An arginine at the end of a β-strand is the landmark of this site on the LtfC/p132/Gp6 beta-sandwich domain-containing protein. The starting nanobody lays its CDR3 along that strand, backbone to backbone, and gathers side chains around the arginine. All structures and outcomes here come from computation, not from experiment.

Target: MSGFDPNEDSLILSEGADYVATFVERGVVWPAGTTAQIVFHELEDVGPFDATITLEGSITSNGQTVTGGMASFVIPKTSTGVATLPKGAKYRLMLTKEHTYCWFRGKVERQD

Starting nanobody: EVQLVESGGGLVQPGGSLTLSCAASGFTFSSSSMAWYRQAPGKKRELVAGISSSGRTIYADSVKGRFTISRDNAKNSVYLQMNSLRAEDTAVYYCAALIVTRGPNPIFELYWGQGTLVTVSS

Computed backbone of the complex, before any changes:
Amino acid sequence: MSGFDPNEDSLILSEGADYVATFVERGVVWPAGTTAQIVFHELEDVGPFDATITLEGSITSNGQTVTGGMASFVIPKTSTGVATLPKGAKYRLMLTKEHTYCWFRGKVERQD
Amino acid sequence: EVQLVESGGGLVQPGGSLTLSCAASGFTFSSSSMAWYRQAPGKKRELVAGISSSGRTIYADSVKGRFTISRDNAKNSVYLQMNSLRAEDTAVYYCAALIVTRGPNPIFELYWGQGTLVTVSS
């Protein structure tokens, strides 16, 4: 594994809070049947967490409209606790269109 | 408004070289990861090279040793130096940016440029 993947970033979690995040492929209409999930490797009792998929949606980001295929995630507060998802836990976001591939990856960080 | 504008594509003979450029605006370039992808006709878009905000790089196996990605934060630009070009390198090359809006509900955006065509042919 190289030391960097351009789609690598952290999930920043807080005890007692839902984690809500949206992953957007700007300027792309996703094909029907697209799915996505977050998987935590080494943590068999956690997840996977399935996305709500919008094949082409729009949201406001920094005062600008962002349009594209979207995967929206909620990791509920019952799963965001430090005992369940400690700092350093590894995640992969698996995107399935015609094939399944790792779209994003990284580690859990804490803001408790 | 986010913009990624690729340039430098063209027709080149096998064994030749090209440099692609991508000028970025509308976001904090120095803190974003950047990448080059390519798409040949009838094929899916594939990662060619990536570069983090700190300058760490990754390359597809098919281009290692031939292509070099670099960035210039003062010019808000990312570059792809392509050497020893082969017919299979023929594709539309896309600049990509990972733009992250932090906060309680973060938004992770992968944004694409319009593409620049590279044709490797005798």

Numbering is sequential along each chain, not by an antibody scheme. The binder's Pro106, Phe108 and Leu110 make backbone hydrogen bonds along the target's Thr22, Val24 and Arg26, the arginine in question. Earlier in CDR3, binder Thr101 reaches target Ser61 and Asn62, and binder Arg102 forms a salt bridge with target Asp9. CDR1 and CDR2 lean on the target's N-terminal loop. Each variant below changes the current lead, meaning the best nanobody so far.

Ser33→Ala with Thr101→Asp — predicted call: much better. In CDR1, Ser33 rests against target Pro6, while the alanine has no steady contact in this model. In CDR3, Thr101 hydrogen-bonds to target Ser61 and Asn62; the aspartate sits against both and hydrogen-bonds to the backbone of Asn62. Carboxylates are generally good partners for exposed backbone NH groups in turns, but this variant alone cannot divide the credit. Both changes go into the current lead.

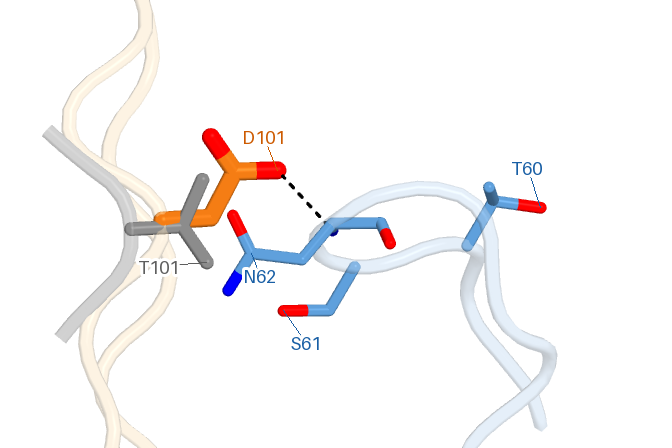
Thr101→Asp beside target Thr60, Ser61 and Asn62, with the old side chain gray, the new one orange and target residues blue. In every panel, a dashed line is a polar contact in that particular model; the description keeps to bonds found in a majority of the models.

Introduce Asp101→Thr and what you get is a large decline in predicted binding. Threonine resumes its hydrogen bonds to target Ser61 and Asn62, but the bond to the Asn62 backbone goes, as does the one from binder Glu109 to target Ser61. Since Ala33 stays put, this reversal isolates position 101 and shows that the aspartate matters in its own right.

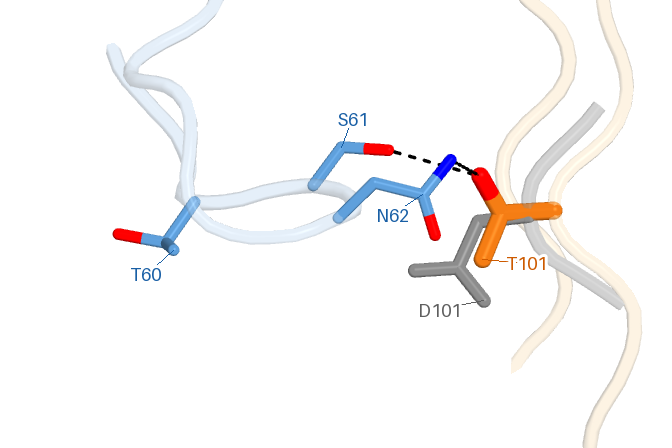
Asp101→Thr beside target Thr60, Ser61 and Asn62.

Binding is modelled for Phe108→Ile, which hurts it badly. Isoleucine keeps the backbone pairing and meets the same target residues as the ring: Asp9, Phe23 and Phe104. Elsewhere, binder Pro106 leaves target Tyr19, and binder Lys44 loses its polar links to target Glu98 and His99. My inference is that a smaller, branched side chain fills this aromatic-lined space less well than a flat ring, even with the same neighbors.

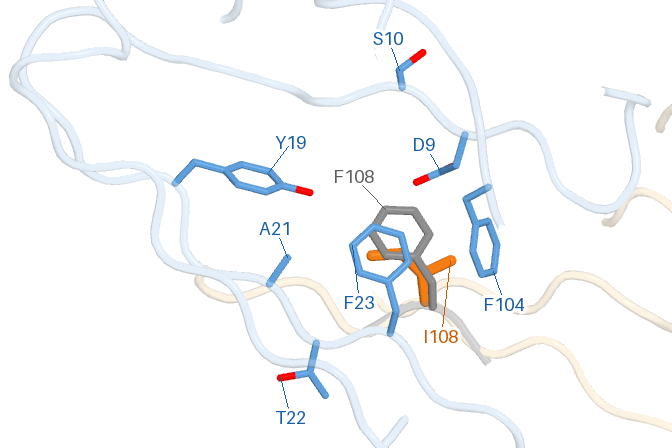
Phe108→Ile among target residues including Asp9, Phe23 and Phe104.

Asn105→Ile — predicted call: much worse. Asn105 lies against target Val20, so a hydrophobic replacement looks reasonable on paper. However, the variant cannot be placed reliably on the target, leaving no new contacts to read. Asparagine tolerates backbone shapes that β-branched residues resist, so the problem may be the loop's approach to the strand.

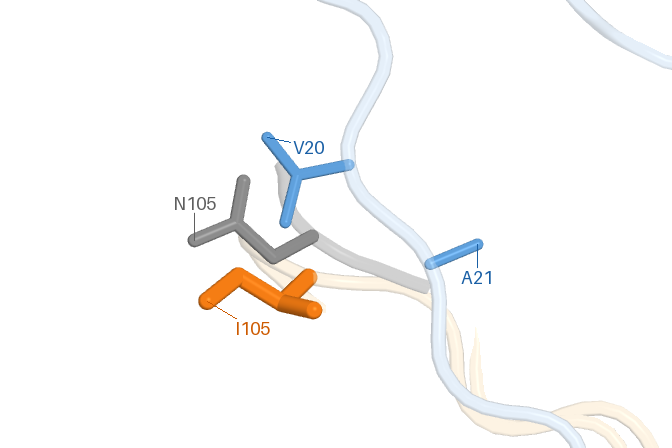
Asn105→Ile next to target Val20 and Ala21.

Introduce Asp101→Gly with Asn105→Asp and expected binding falls steeply. Glycine removes the side chain that holds the target's Asn62 backbone, and the new aspartate would put a charge beside target Val20. Again no trustworthy bound arrangement emerges, and either change, or both, could be responsible.

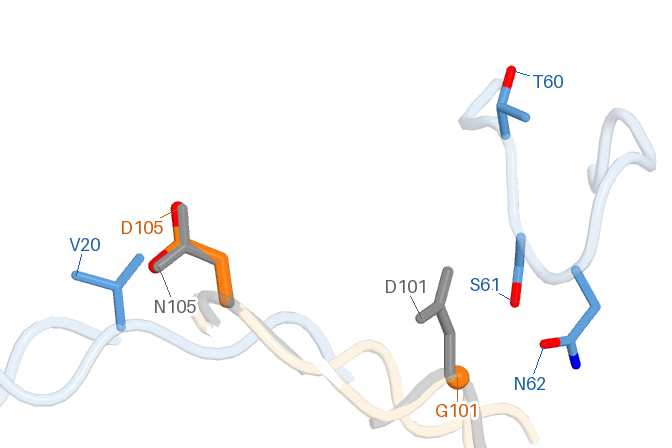
Asp101→Gly and Asn105→Asp with target Val20, Thr60, Ser61 and Asn62.

Binding is computed for Ile99→Leu with Asp101→Thr, a pair that hurts it severely. Binder Ile99 only grazes target Asn62 in the current lead, and the variant's placement is too uncertain to describe. Threonine at 101 is already very costly alone, so this says little about the leucine.

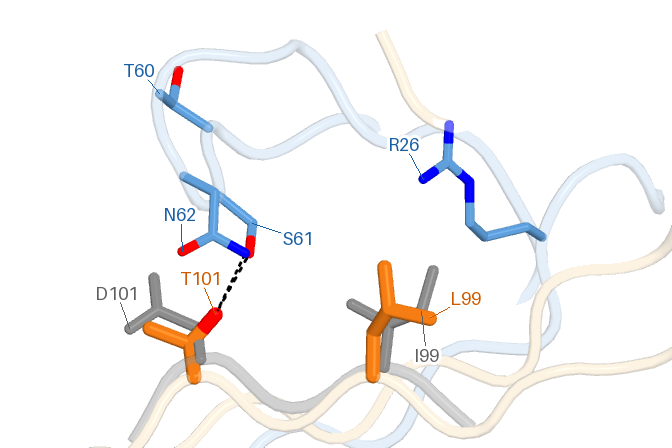
Ile99→Leu and Asp101→Thr with target Arg26, Thr60, Ser61 and Asn62.

Asp101→Ser with Tyr111→Trp — predicted call: worse. Serine hydrogen-bonds to target Ser61 but gives up Asn62. Tryptophan keeps the tyrosine's contact with target Arg26 and extends to Val66, while binder Glu109 loses its salt bridge to that arginine. The larger ring's extra reach does not make this pair a gain, though its own effect is not isolated.

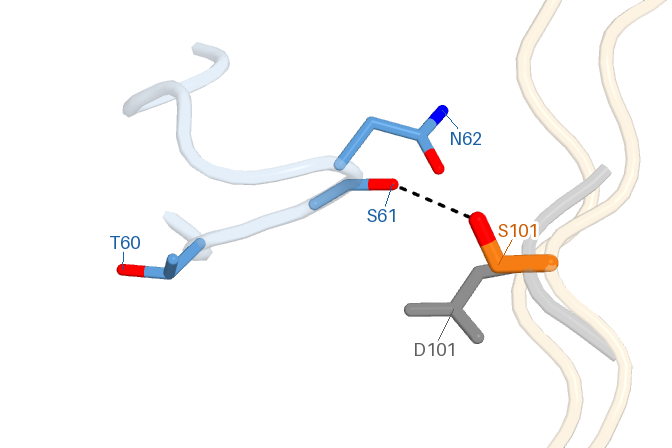
Asp101→Ser beside target Thr60, Ser61 and Asn62.

Put in Asp101→Leu and you get a sharp drop in predicted binding. Leucine is shaped roughly like aspartate, but its side chain cannot hydrogen-bond. It leaves target Ser61 and Asn62 and merely brushes Gln64 and Val66. The binder's Ile107 and Glu109 also lose hold of target Ser61, suggesting that the aspartate helps seat its CDR3 neighbors.

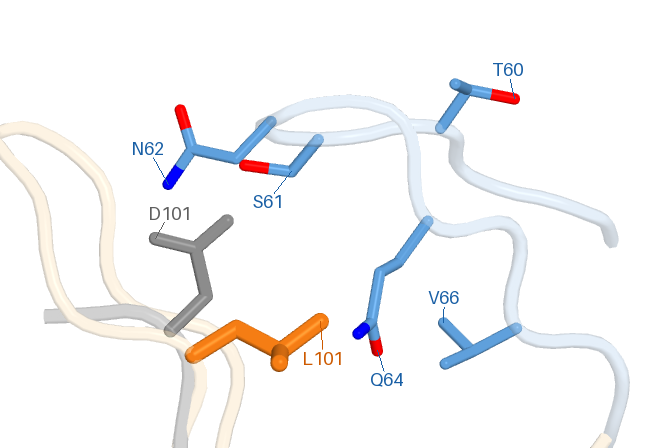
Asp101→Leu with target Ser61, Asn62, Gln64 and Val66.

Binding is modelled for Asp101→Lys, which hurts it. The long, positive side chain finds a hydrogen bond to target Gln64 in place of the Ser61 and Asn62 contacts. Binder Ile107 comes away from target Ile59 and Ser61, and binder Glu109 loses its salt bridge. A polar contact nearby is apparently no substitute for one at the turn itself.

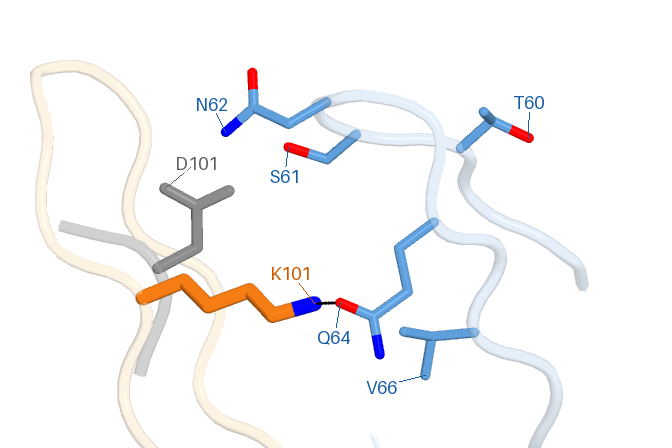
Asp101→Lys with target Ser61, Asn62, Gln64 and Val66.

Glu109→Val — predicted call: better. Glutamate forms a salt bridge with target Arg26, hydrogen-bonds to Ser61 and touches Val66. Valine surrenders those polar bonds and nestles against the target's Val24, Arg26 and Val66. It probably benefits from matching the hydrophobic valines and from its own preference for strand geometry, so a salt bridge is not automatically the best use of a position. Val109 joins the current lead.

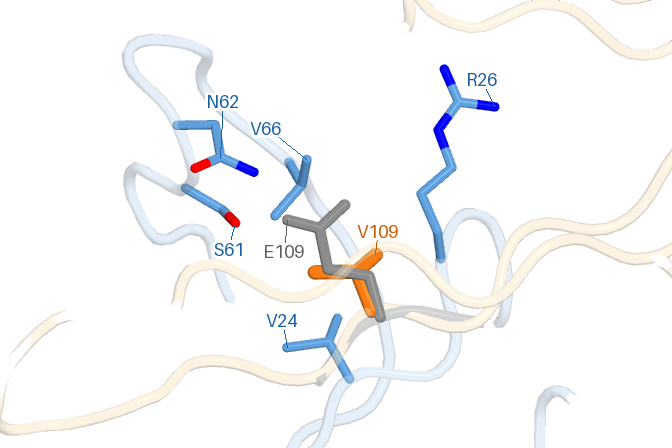
Glu109→Val among target Val24, Arg26, Ser61 and Val66.

Introduce Pro106→Thr with Tyr111→Phe and the result is a decline in expected binding. Threonine has the backbone NH that proline lacks and adds a backbone hydrogen bond with target Val20, but proline's contacts with target Tyr19 and Ala21 disappear. Phenylalanine stays on target Arg26 and also reaches Val66. Losing proline's fit and rigidity may outweigh the added bond, although the missing tyrosine hydroxyl could also contribute.

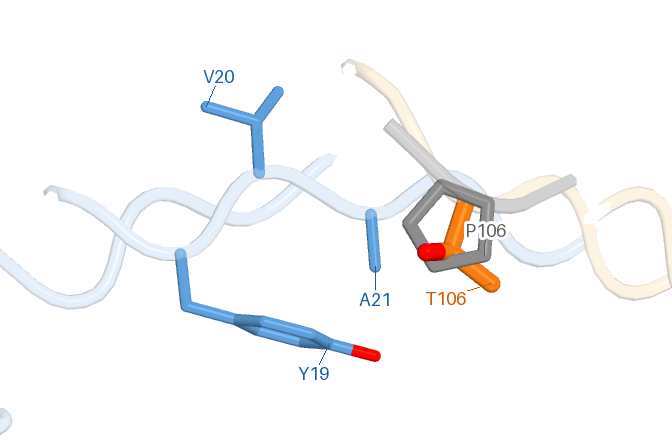
Pro106→Thr beside target Tyr19, Val20 and Ala21.

Binding is computed for Leu98→Phe, which helps it. In the current lead, the leucine touches target Pro6 and Phe104; the phenylalanine lies against Asn7 and Phe104. Binder Leu110 also gains contact with target Phe23 and Trp103, and binder Ile58 with target Met1. The bigger ring plausibly completes a hydrophobic cluster around the target's aromatic residues. Phe98 is carried forward.

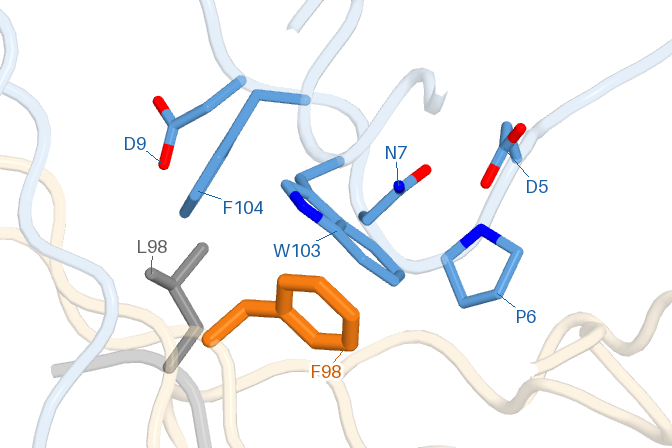
Leu98→Phe near target Pro6, Asn7, Trp103 and Phe104.

Asp101→Gln with Leu110→Trp — predicted call: much worse. Glutamine reproduces the aspartate's contacts, including the bond to the target's Asn62 backbone, though without the charge. Tryptophan keeps the strand pairing but trades leucine's place against target Phe23, Glu25 and Trp103 for a contact with Asn7. Binder Lys44 also loses packing against target His99 and Tyr101. The indole may be too bulky here, but the lost charge could matter as well.

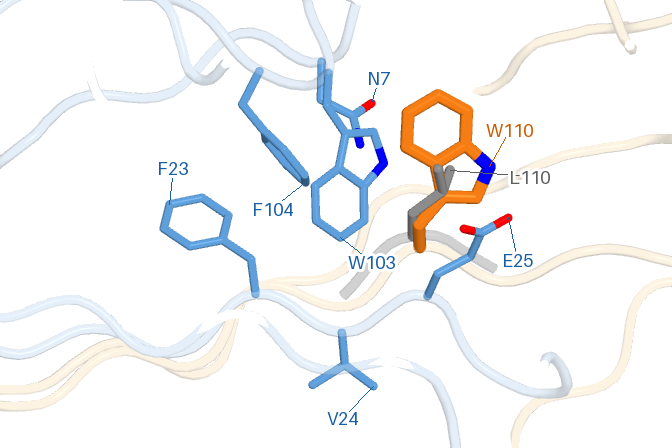
Leu110→Trp with target Asn7, Phe23, Glu25 and Trp103.

Introduce Arg56→Trp and what you get is weaker predicted binding. Either side chain at this CDR2 position rests on target Phe4, so the ring brings no new partner, and binder Ile58 loses touch with target Met1. Beyond that small loss, the contacts do not explain the result.

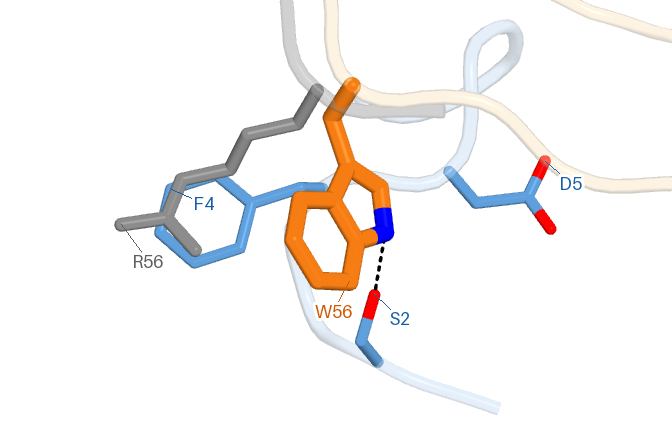
Arg56→Trp beside target Ser2, Phe4 and Asp5.

Binding is modelled for Asp101→Tyr with Phe108→His, and the combination hurts it. Tyrosine lies against target Gln64 instead of Ser61 and Asn62. Histidine keeps the backbone pairing and adds a hydrogen bond to target Asp9, but loses Ala21, while binder Leu110 parts from target Phe23. A smaller polar ring may suit this hydrophobic spot poorly, though its effect cannot be separated from losing the aspartate.

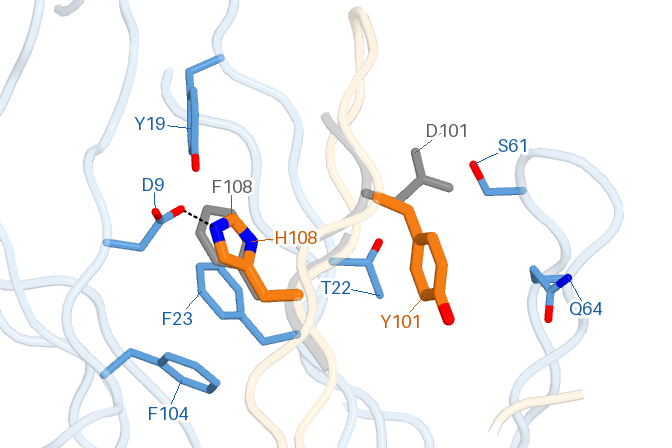
Asp101→Tyr and Phe108→His with target Asp9, Phe23, Ser61, Gln64 and Phe104.

Asp101→His — predicted call: worse. Histidine makes only glancing contact with target Ser61 and Gln64, and the bond to the Asn62 backbone is gone. An imidazole can accept a hydrogen bond, but it seems unable to do so from where the compact carboxylate sits.

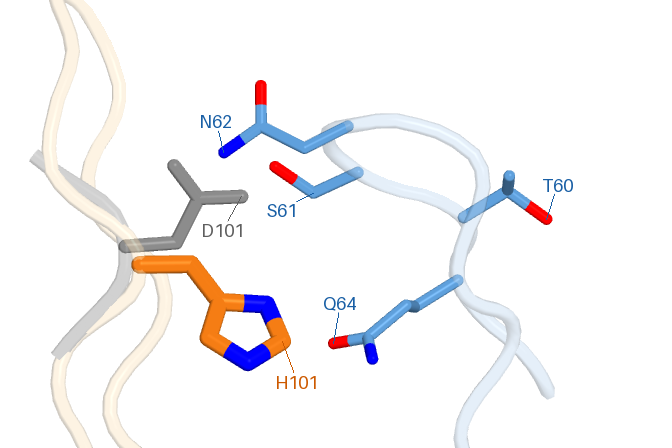
Asp101→His with target Thr60, Ser61, Asn62 and Gln64.

Bring in Asp101→Asn and you get a decline in computed binding. Asparagine is nearly the same size and shape as aspartate, yet it only skims target Ser61 and no longer holds Asn62. This is the cleanest hint that the charged carboxylate matters, beyond simply being small and polar.

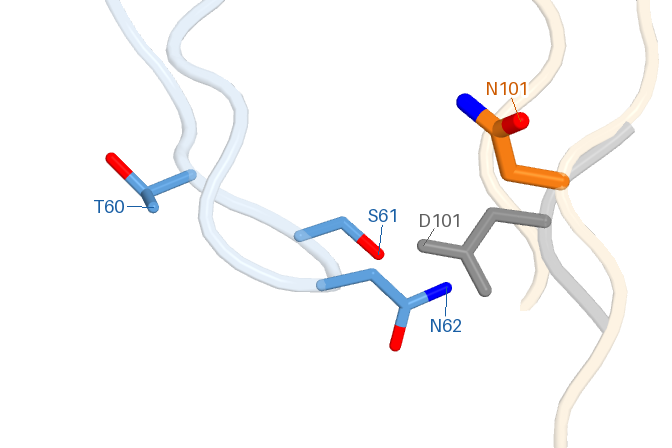
Asp101→Asn beside target Thr60, Ser61 and Asn62.

Binding is predicted for Arg56→Gly with Asp101→Thr, which together hurt it. Glycine leaves little of the arginine's contact with target Phe4, and threonine again bonds to target Ser61 and Asn62 without engaging the Asn62 backbone. New contacts from binder Ala35 and Phe98 to target Pro6 do not compensate. The threonine could account for the decline, so the glycine's effect stays open.

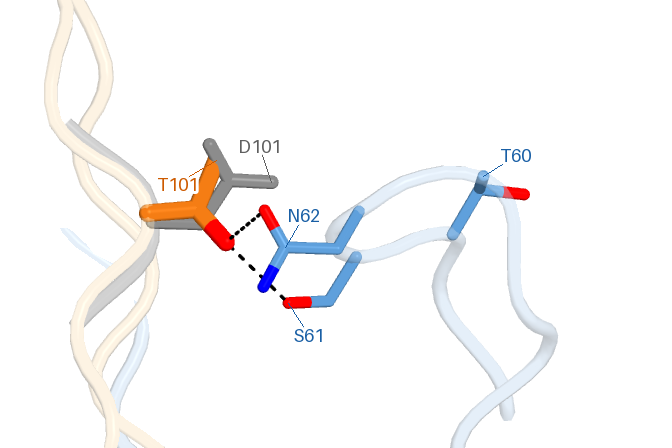
Asp101→Thr next to target Thr60, Ser61 and Asn62.

Ala33→Leu — predicted call: worse. In the current lead, Ala33 does touch target Pro6, and leucine touches the same residue without adding another. The contacts give no clear cause; there may simply be little room for bulk against this loop.

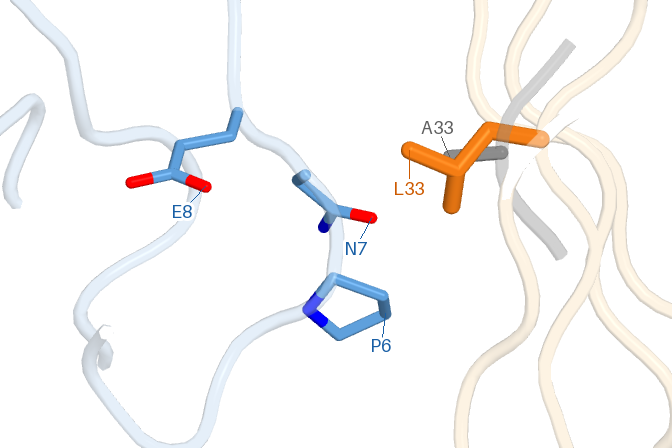
Ala33→Leu beside target Pro6, Asn7 and Glu8.

The best design overall carries Ser33→Ala, Leu98→Phe, Thr101→Asp and Glu109→Val. It is predicted to bind much better than the starting nanobody, and its interface is modelled with confidence.

Final nanobody: EVQLVESGGGLVQPGGSLTLSCAASGFTFSSSAMAWYRQAPGKKRELVAGISSSGRTIYADSVKGRFTISRDNAKNSVYLQMNSLRAEDTAVYYCAAFIVDRGPNPIFVLYWGQGTLVTVSS

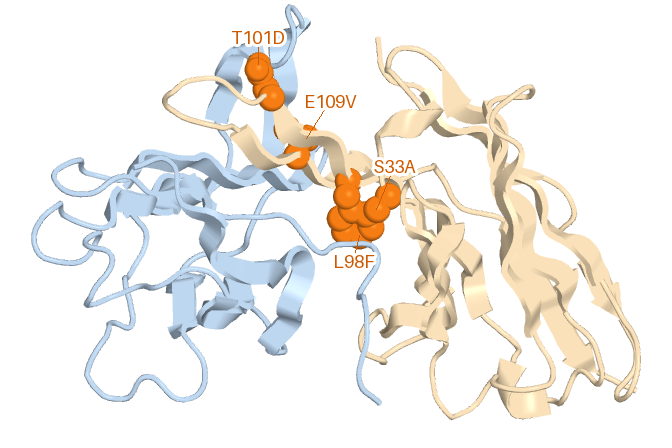
The whole final complex, with the target pale blue, the binder pale orange and the side chains that differ from the start as orange spheres.

What the predictions favor against this target is a CDR3 that pairs its backbone with the target strand from Thr22 to Arg26 and lines that pairing with well-fitted hydrophobic side chains. On the binder, that means phenylalanines at 98 and 108 against target Phe104, and valine at 109 against target Val24 and Val66. Binder Pro106 and Leu110 also look worth keeping, although their replacements come only in paired changes. The clearest polar requirement is binder Asp101, a short carboxylate holding the target's backbone at Asn62. The binder's Arg102 salt bridge to target Asp9 and Tyr111 contact with target Arg26 persist, but neither is tested alone.

The predictions argue against replacing binder Asp101, even with asparagine, and against isoleucine at binder positions 105 or 108. They also disfavor leucine at 33 and tryptophan at 56, where the binder faces the target's N-terminal loop and the extra bulk finds no new partner.